# Nanobody contacts on a YgiT-type zinc finger protein

The target is a YgiT-type zinc finger domain-containing protein from Chloroflexota, possibly just one domain of it. Its site combines a helical face, a neighbouring strand and the loop after that strand. The structures and binding effects here are model predictions, and experiments could show otherwise.

Target sequence: MKCDTCGGNLANKEVTYRIELDGRLIVVENVPARVSSQCGETYFSGPTVERIQKTAWDQQAPSRIIETAVFDFANT

Starting nanobody: QVQLQESGGGLVQAGGSLRLSCAASGNISSISSYGWYRQAPGKEREFVAGIDSYGTYYADSVKGRFTISRDNAKNTVYLQMNSLKPEDTAVYYCAALDMKEQRSYWGQGTQVTVSS

Predicted structure:
Amino acid sequence: MKCDTCGGNLANKEVTYRIELDGRLIVVENVPARVSSQCGETYFSGPTVERIQKTAWDQQAPSRIIETAVFDFANT
Amino acid sequence: QVQLQESGGGLVQAGGSLRLSCAASGNISSISSYGWYRQAPGKEREFVAGIDSYGTYYADSVKGRFTISRDNAKNTVYLQMNSLKPEDTAVYYCAALDMKEQRSYWGQGTQVTVSS
């Protein structure tokens, strides 16, 4: 069980995955992943990738809504 | 940067067929999934079909009538639309998900009009 990027060991973890779709931020919590202990690269299984992509595509009712601050760099 | 260009839209009578194409170019090596959305006048954009290395996905309203496919050698995604209905009239958009860069890319759309 080795990282393709750095050759280090992979550890099983749950991570939060974020992806922008059509101007919206989709957040998927508690995603099972394998994470390199050496470089931090994250790997998802095929079934996990499928679930993330379906969630992003279909936009089913979310568990909850979060508010997040957005700043325009030109105004900072 | 990823560019997506749709083609193949047009006017067709109900019961007819059309095949949409979406050509992808640019830095596409990390694209994990392609899909089609559509937007009818006065309605929100809705998912139609998606494809990745694990399979295909369809909205209930198009299952059995539409088929998404991909030609990796040409970097092109297709939507075969059969048994078209007037309610399929919409602008159809190609989209791509880049899970590594955590973002989506969109084409400009192609009009499909189904007359009765």

Numbering is sequential along each chain, without an antibody scheme. Initially, the binder's CDR1 and CDR2 face the target helix around Glu50, Gln53 and Trp57, while CDR3 touches that helix and runs along target Tyr17 to Asp22. Every replacement is in the binder, and each candidate is compared with the parent sequence, the best design up to that point.

## The CDR3 edge and the helix-facing loops

Lys100→Tyr changes a CDR3 residue that only grazes target Tyr17. The prediction is a better binder, and it becomes the parent sequence. Tyr100 merely brushes target Glu41, so the contacts do not explain the gain.

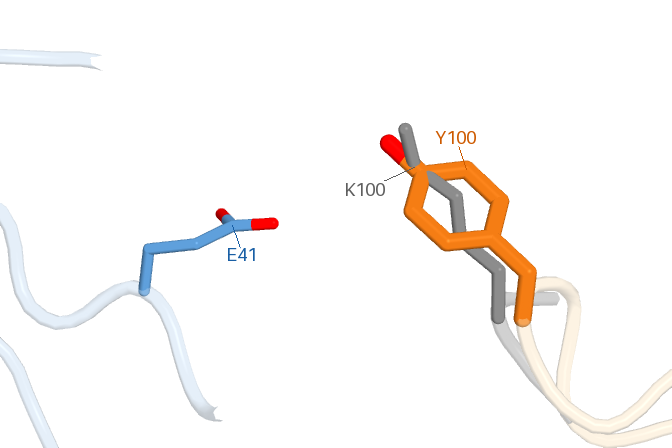
Lys100→Tyr near target Glu41, with the old side chain gray, the new one orange and target residues blue. Each close-up shows one of several predicted models, with close polar atoms joined by dashes; the text goes by what most predictions agree on, which may be fewer bonds.

Ser33→Thr/Tyr54→His/Tyr100→Asn alters all three CDRs. Ser33 rests on target Gln53 and Trp57, hydrogen-bonding to the latter; Tyr54 lies against target Gly46 and Glu50, bonding to the Gly46 backbone; Tyr100 is peripheral. The short version: likely far worse binding. No reliable complex emerges, and no single replacement can be blamed.

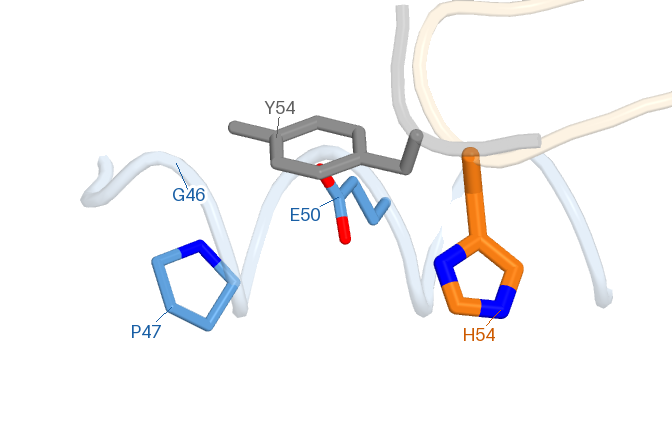
Tyr54→His beside target Gly46, Pro47 and Glu50.

Asp52→Asn neutralizes a CDR2 residue that hydrogen-bonds to target Gln53. Once it is in this sequence, predicted affinity is much lower. The binder's placement becomes uncertain, leaving no contacts to explain why so conservative a change is costly here.

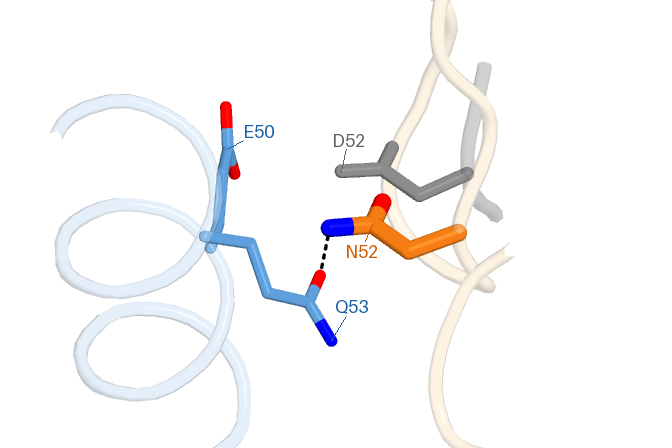
Asp52→Asn beside target Glu50 and Gln53.

Tyr57→Phe removes the hydroxyl from a CDR2 ring lying against target Lys54. Model output: essentially unaltered binding, so the parent stays. Phe57 keeps that contact and adds target Trp57, while binder Asp52 now sits near the like-charged target Glu50. The hydroxyl appears dispensable.

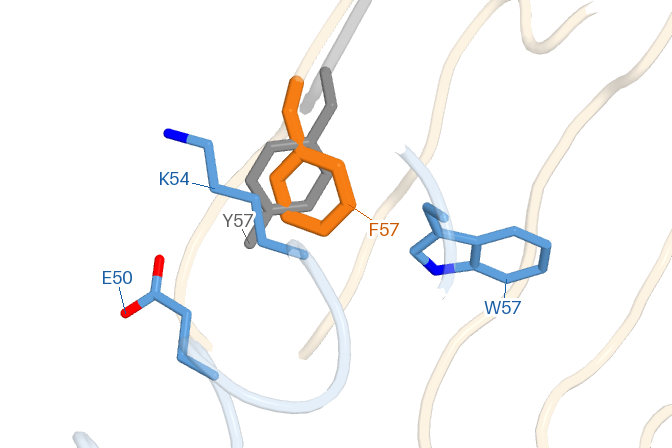
Tyr57→Phe with target Glu50, Lys54 and Trp57.

Tyr54→Arg exchanges the ring on target Gly46 and Glu50 for a long, positive side chain. Predicted binding is greatly diminished, with no dependable pose. An acidic neighbour is apparently not enough to make arginine suitable.

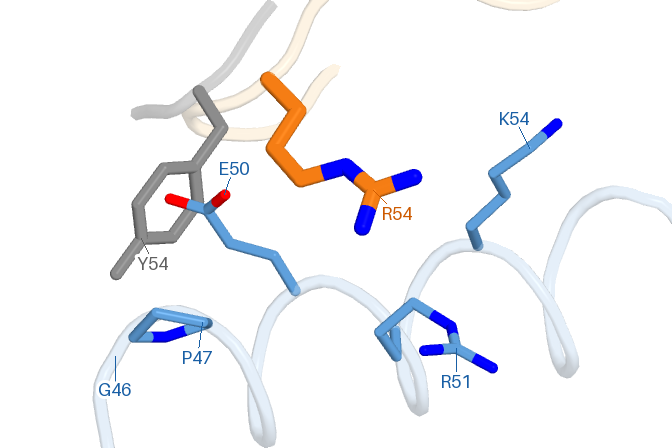
Tyr54→Arg with target Gly46, Pro47, Glu50, Arg51 and Lys54.

Ser33→Asp/Tyr54→Arg/Gln102→Tyr changes two helix contacts and CDR3's Gln102, which leans on target Tyr17, bonds to the Arg18 backbone and pairs main chains with Glu20. The combination is predicted to weaken binding severely, and docking is unresolved. Arg54 does this alone, so little can be said about the other two.

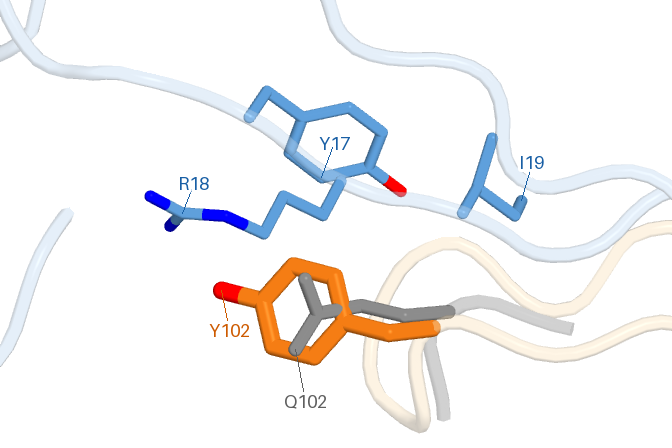
Gln102→Tyr along target Tyr17, Arg18 and Ile19.

Ser32→Asn enlarges a CDR1 residue hydrogen-bonded to target Gln53. The prediction is no real change in binding, and the parent is kept. Asn32 only skims Gln53, suggesting that the serine's bond contributes little.

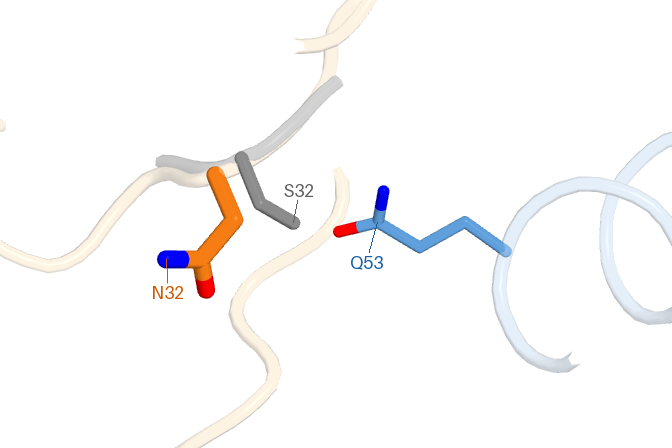
Ser32→Asn next to target Gln53.

## The target's Trp57 patch and strand edge

Gly35→Asn adds a side chain where CDR1 lightly touches target Trp57. In short, binding is likely much worse. There is no trustworthy pose, but the amide may crowd the space that the tryptophan occupies.

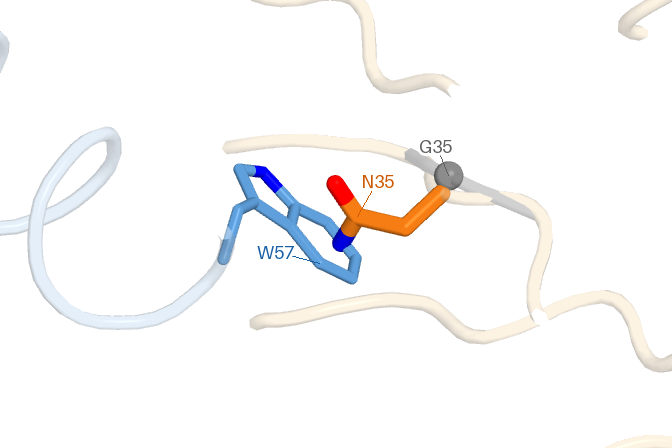
Gly35→Asn near target Trp57, with the variant laid onto the parent's pose.

Gln102→Pro affects the residue that meets target Tyr17, Arg18 and Glu20. With proline in place, expected affinity falls sharply and the complex is poorly defined. Proline lacks both a backbone NH and a polar side chain, so it probably disrupts hydrogen bonding along the strand.

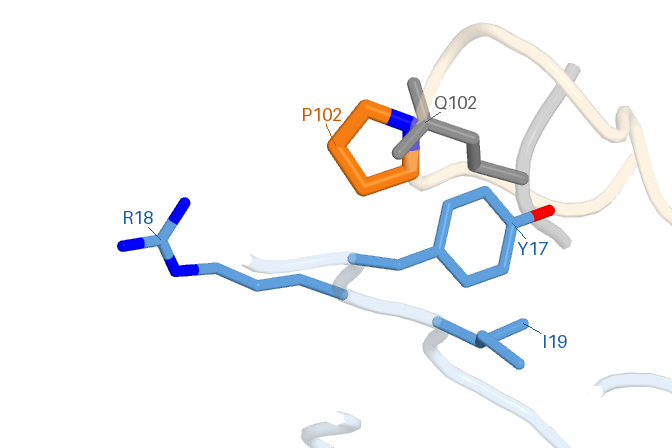
Gln102→Pro along target Tyr17, Arg18 and Ile19.

Tyr34→Arg/Tyr57→Phe/Leu97→Asn changes Tyr34, which grazes target Trp57, the ring on target Lys54, and CDR3's Leu97, nestled among target Ile19, Leu21, Gln53 and Trp57. Model output: heavily impaired binding, without a settled pose. Phe57 is tolerated alone, which points to the other two. A polar residue in Leu97's largely hydrophobic pocket is a plausible cause, though Arg34 may also contribute.

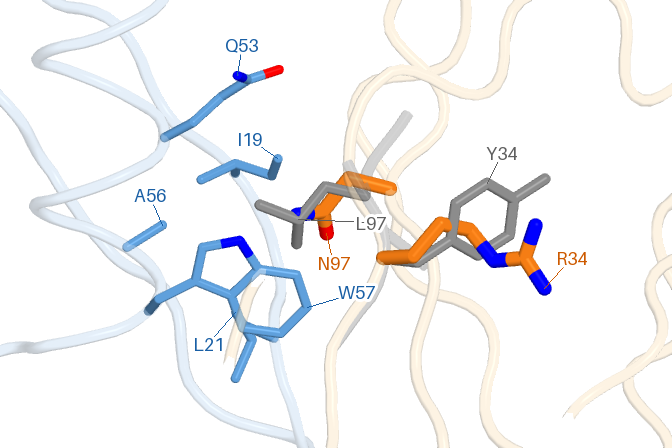
Leu97→Asn and Tyr34→Arg with target Ile19, Leu21, Gln53, Ala56 and Trp57, the variant laid onto the parent's pose.

Arg103→Asp reverses a CDR3 charge in faint contact with target Ile19 and Glu20. Predicted binding is strongly diminished, and no convincing pose remains. Repulsion from the target's acidic Glu20 and Asp22 could be responsible.

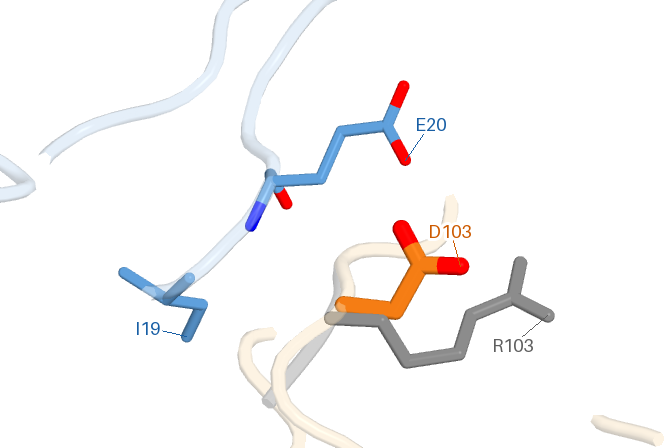
Arg103→Asp beside target Ile19 and Glu20.

## CDR1, CDR2 and the strand pairing

Ser32→Asn/Tyr54→Gly/Tyr57→Phe changes the contacts with target Gln53, Gly46/Glu50 and Lys54, respectively. The set is predicted to strengthen binding and becomes the parent sequence. Gly54 hydrogen-bonds through its backbone to target Glu50, Phe57 touches target Lys54 and Trp57, and Asn32 brushes target Gln53. Binder Asp52 ends up near Glu50's negative charge. Since Asn32 and Phe57 are each neutral alone, glycine is the likeliest contributor.

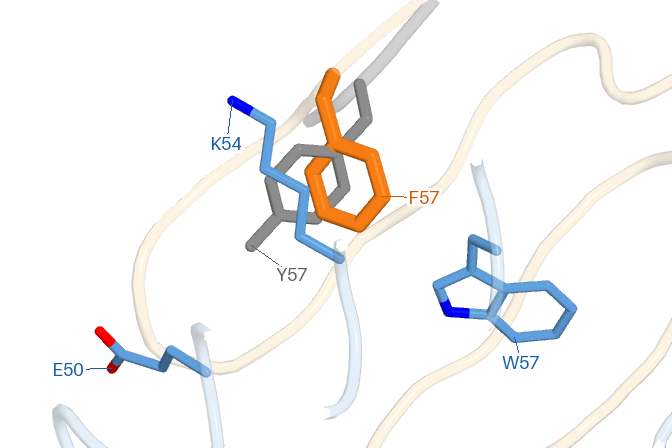
Tyr57→Phe with target Glu50, Lys54 and Trp57.

Gly54→Tyr restores the ring at the position whose backbone bonds to target Glu50. The prediction is a worse binder. Tyr54 covers target Gly46, Val49 and Glu50, but the backbone bond is gone. This isolates glycine's benefit, which may come from letting the loop's main chain approach Glu50.

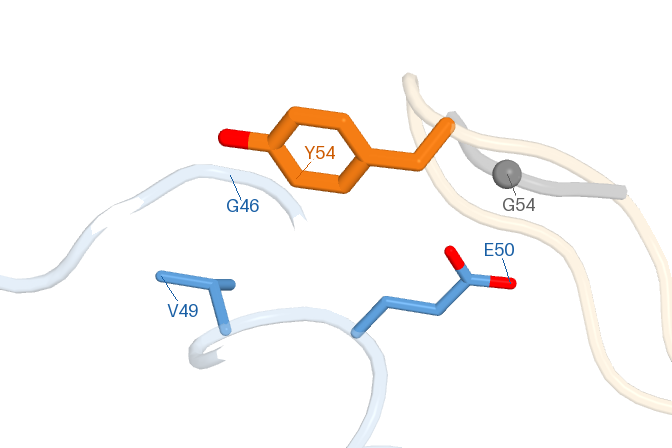
Gly54→Tyr against target Gly46, Val49 and Glu50.

Ser104→Glu replaces a CDR3 serine that pairs main chains with target Glu20, makes further hydrogen bonds to Glu20 and the Asp22 backbone, and rests on Leu21. The short version: likely far worse binding. No credible complex forms in the model. A longer, negative side chain probably fits badly between two target acids.

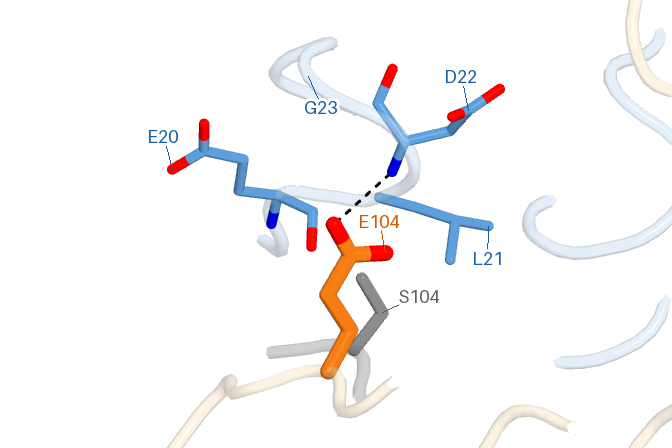
Ser104→Glu with target Glu20, Leu21, Asp22 and Gly23.

Ser33→Gly/Arg103→Phe/Ser104→Asp changes the serine on target Gln53 and Trp57, the arginine near target Ile19 and Glu20, and the serine bonded to that strand. With all three present, predicted affinity is much lower and the pose is indeterminate. Their effects cannot be separated, though CDR3 again becomes more negative beside an acidic stretch.

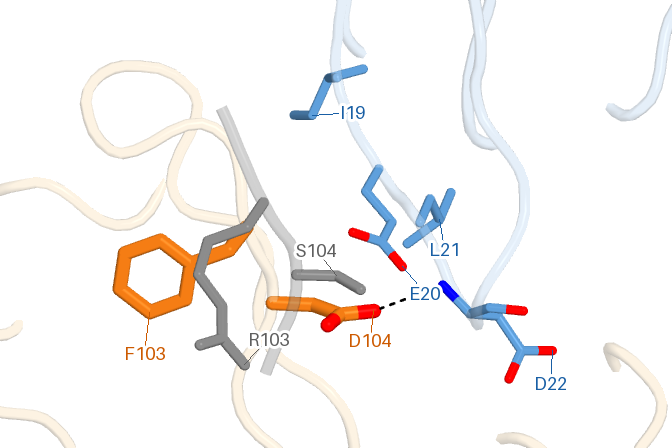
Ser104→Asp and Arg103→Phe along target Ile19, Glu20, Leu21 and Asp22.

Asn32→Tyr puts a ring where the binder just reaches target Gln53. Model output: impaired binding. Tyr32 gains no real contact, while binder Tyr37 and Ser104 lose their bonds to the backbones of target Trp57 and Asp22, respectively. The added bulk may shift the whole nanobody.

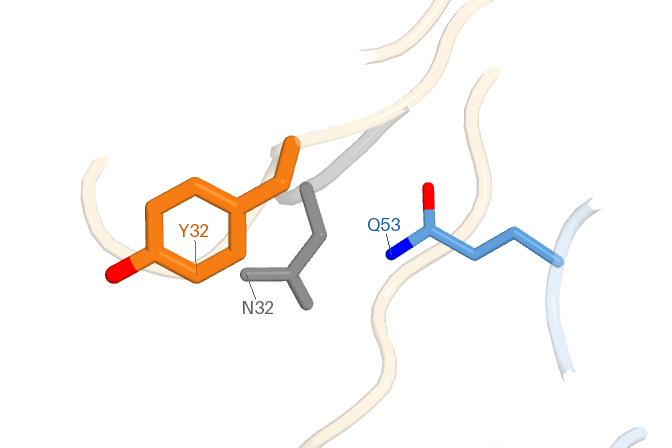
Asn32→Tyr next to target Gln53.

## Around target Glu50 and Gln53

Asp52→Ser/Ala96→Ile/Met99→Val changes Asp52, bonded to target Gln53 near Glu50; Ala96, which grazes target Trp57; and Met99, which lies on target Tyr17, Val49, Ile52 and Gln53. Predicted binding is greatly diminished. Ser52 bonds to Glu50 instead of Gln53, Ile96 makes no lasting contact, and Val99 keeps the backbone bond to Tyr17 but misses Val49. Binder Ser33 also stops packing against target Trp57, and Ser104 loses its bond to target Asp22. Several small losses may add up.

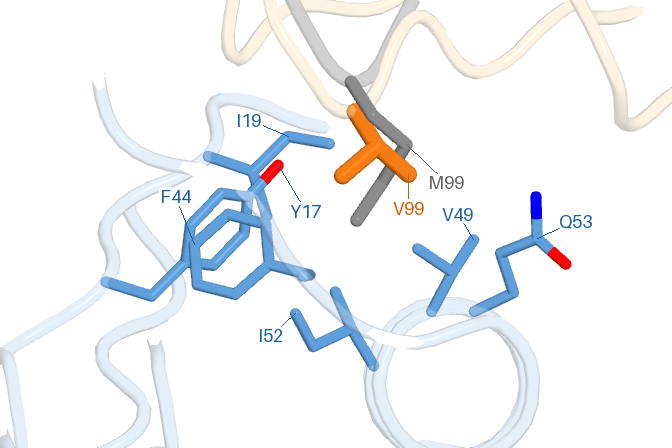
Met99→Val among target Tyr17, Ile19, Phe44, Val49, Ile52 and Gln53.

Asp52→Asn returns, now in a parent whose aspartate bonds to target Gln53 while sitting close to target Glu50. Here it is predicted to strengthen binding, and it is carried forward. Asn52 keeps the Gln53 bond, lies against Glu50 and bonds to its backbone. Binder Ser53 also meets Glu50 and Asn32 bonds to Gln53, although Ser33 loses its packing on target Trp57.

Relief of charge repulsion is the likely reason. The same replacement fares badly before Asn32, Gly54 and Phe57 are present, so its value appears to depend on the surrounding loops.

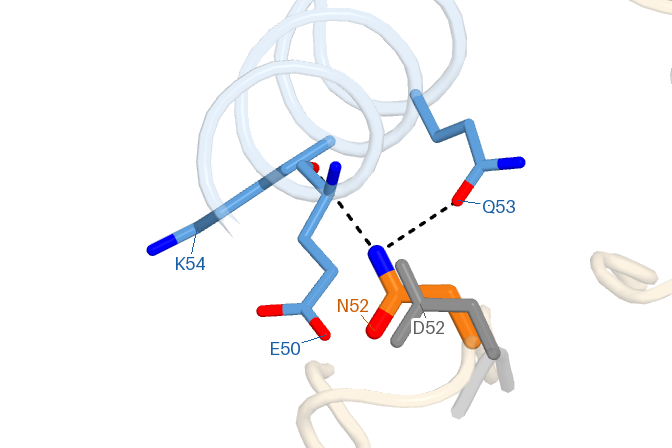
Asp52→Asn with target Glu50, Gln53 and Lys54.

Gly54→Thr adds a branched side chain where the backbone bonds to target Glu50. The prediction is a far worse binder. Thr54 touches and hydrogen-bonds to Glu50, but binder Asn52 loses its bond to that residue's backbone and Ser53 loses contact. Even a small side chain seems to disturb the loop's fit.

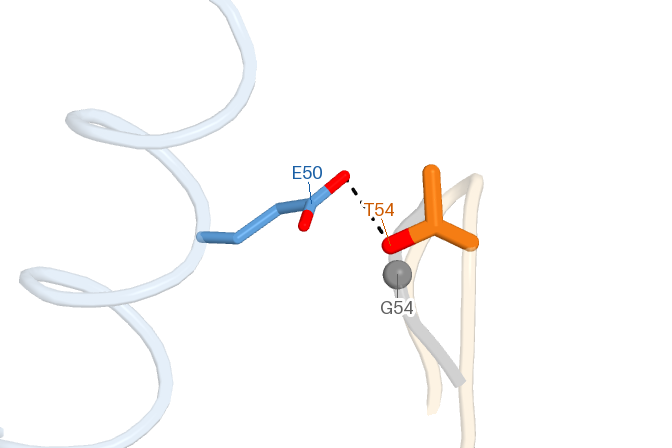
Gly54→Thr beside target Glu50.

## What the target wants from a binder

The best design carries Ser32→Asn/Asp52→Asn/Tyr54→Gly/Tyr57→Phe/Lys100→Tyr. It is predicted to bind far better than the starting nanobody, with a confidently modelled interface.

Final sequence: QVQLQESGGGLVQAGGSLRLSCAASGNISSINSYGWYRQAPGKEREFVAGINSGGTFYADSVKGRFTISRDNAKNTVYLQMNSLKPEDTAVYYCAALDMYEQRSYWGQGTQVTVSS

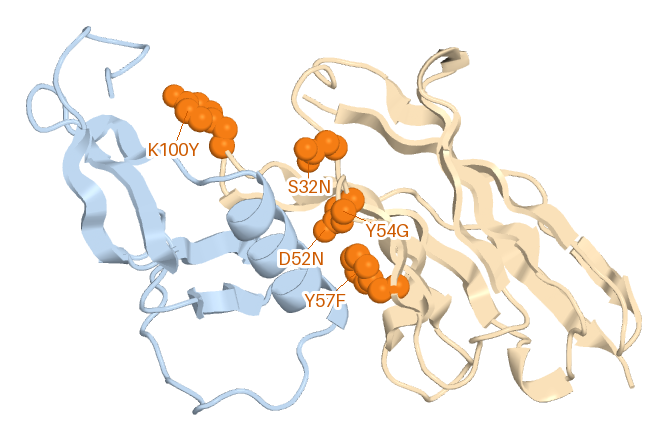
The final complex, with the target pale blue, the binder pale orange and side chains that differ from the start as orange spheres.

At target Glu50 and Gln53, the predictions favor a compact, neutral CDR2: glycine at 54 and, alongside it, asparagine at 52. Binder position 57 accepts either tyrosine or phenylalanine, and position 32 serine or asparagine. Tyrosine is preferred to lysine at 100, for unclear reasons.

Target Trp57 is surrounded by binder Tyr37, Phe47, Phe57, Ala95 and Leu97, with a hydrogen bond from Ser33. The predictions favor leaving Gly35 small and are consistent with keeping hydrophobic Leu97 and Met99 between helix and strand, although those two are only changed in combinations. Along the strand, they favor Gln102 and the small, polar Ser104 for hydrogen bonding, with Arg103 between them. Framework Arg45 forms a salt bridge with target Asp22, and Trp106 covers target Leu21 and Asp22; neither is varied.

The predictions argue against acids at binder positions 103 and 104, proline at 102, a bulky ring at 32, and any of the side chains tried at 54 in place of glycine.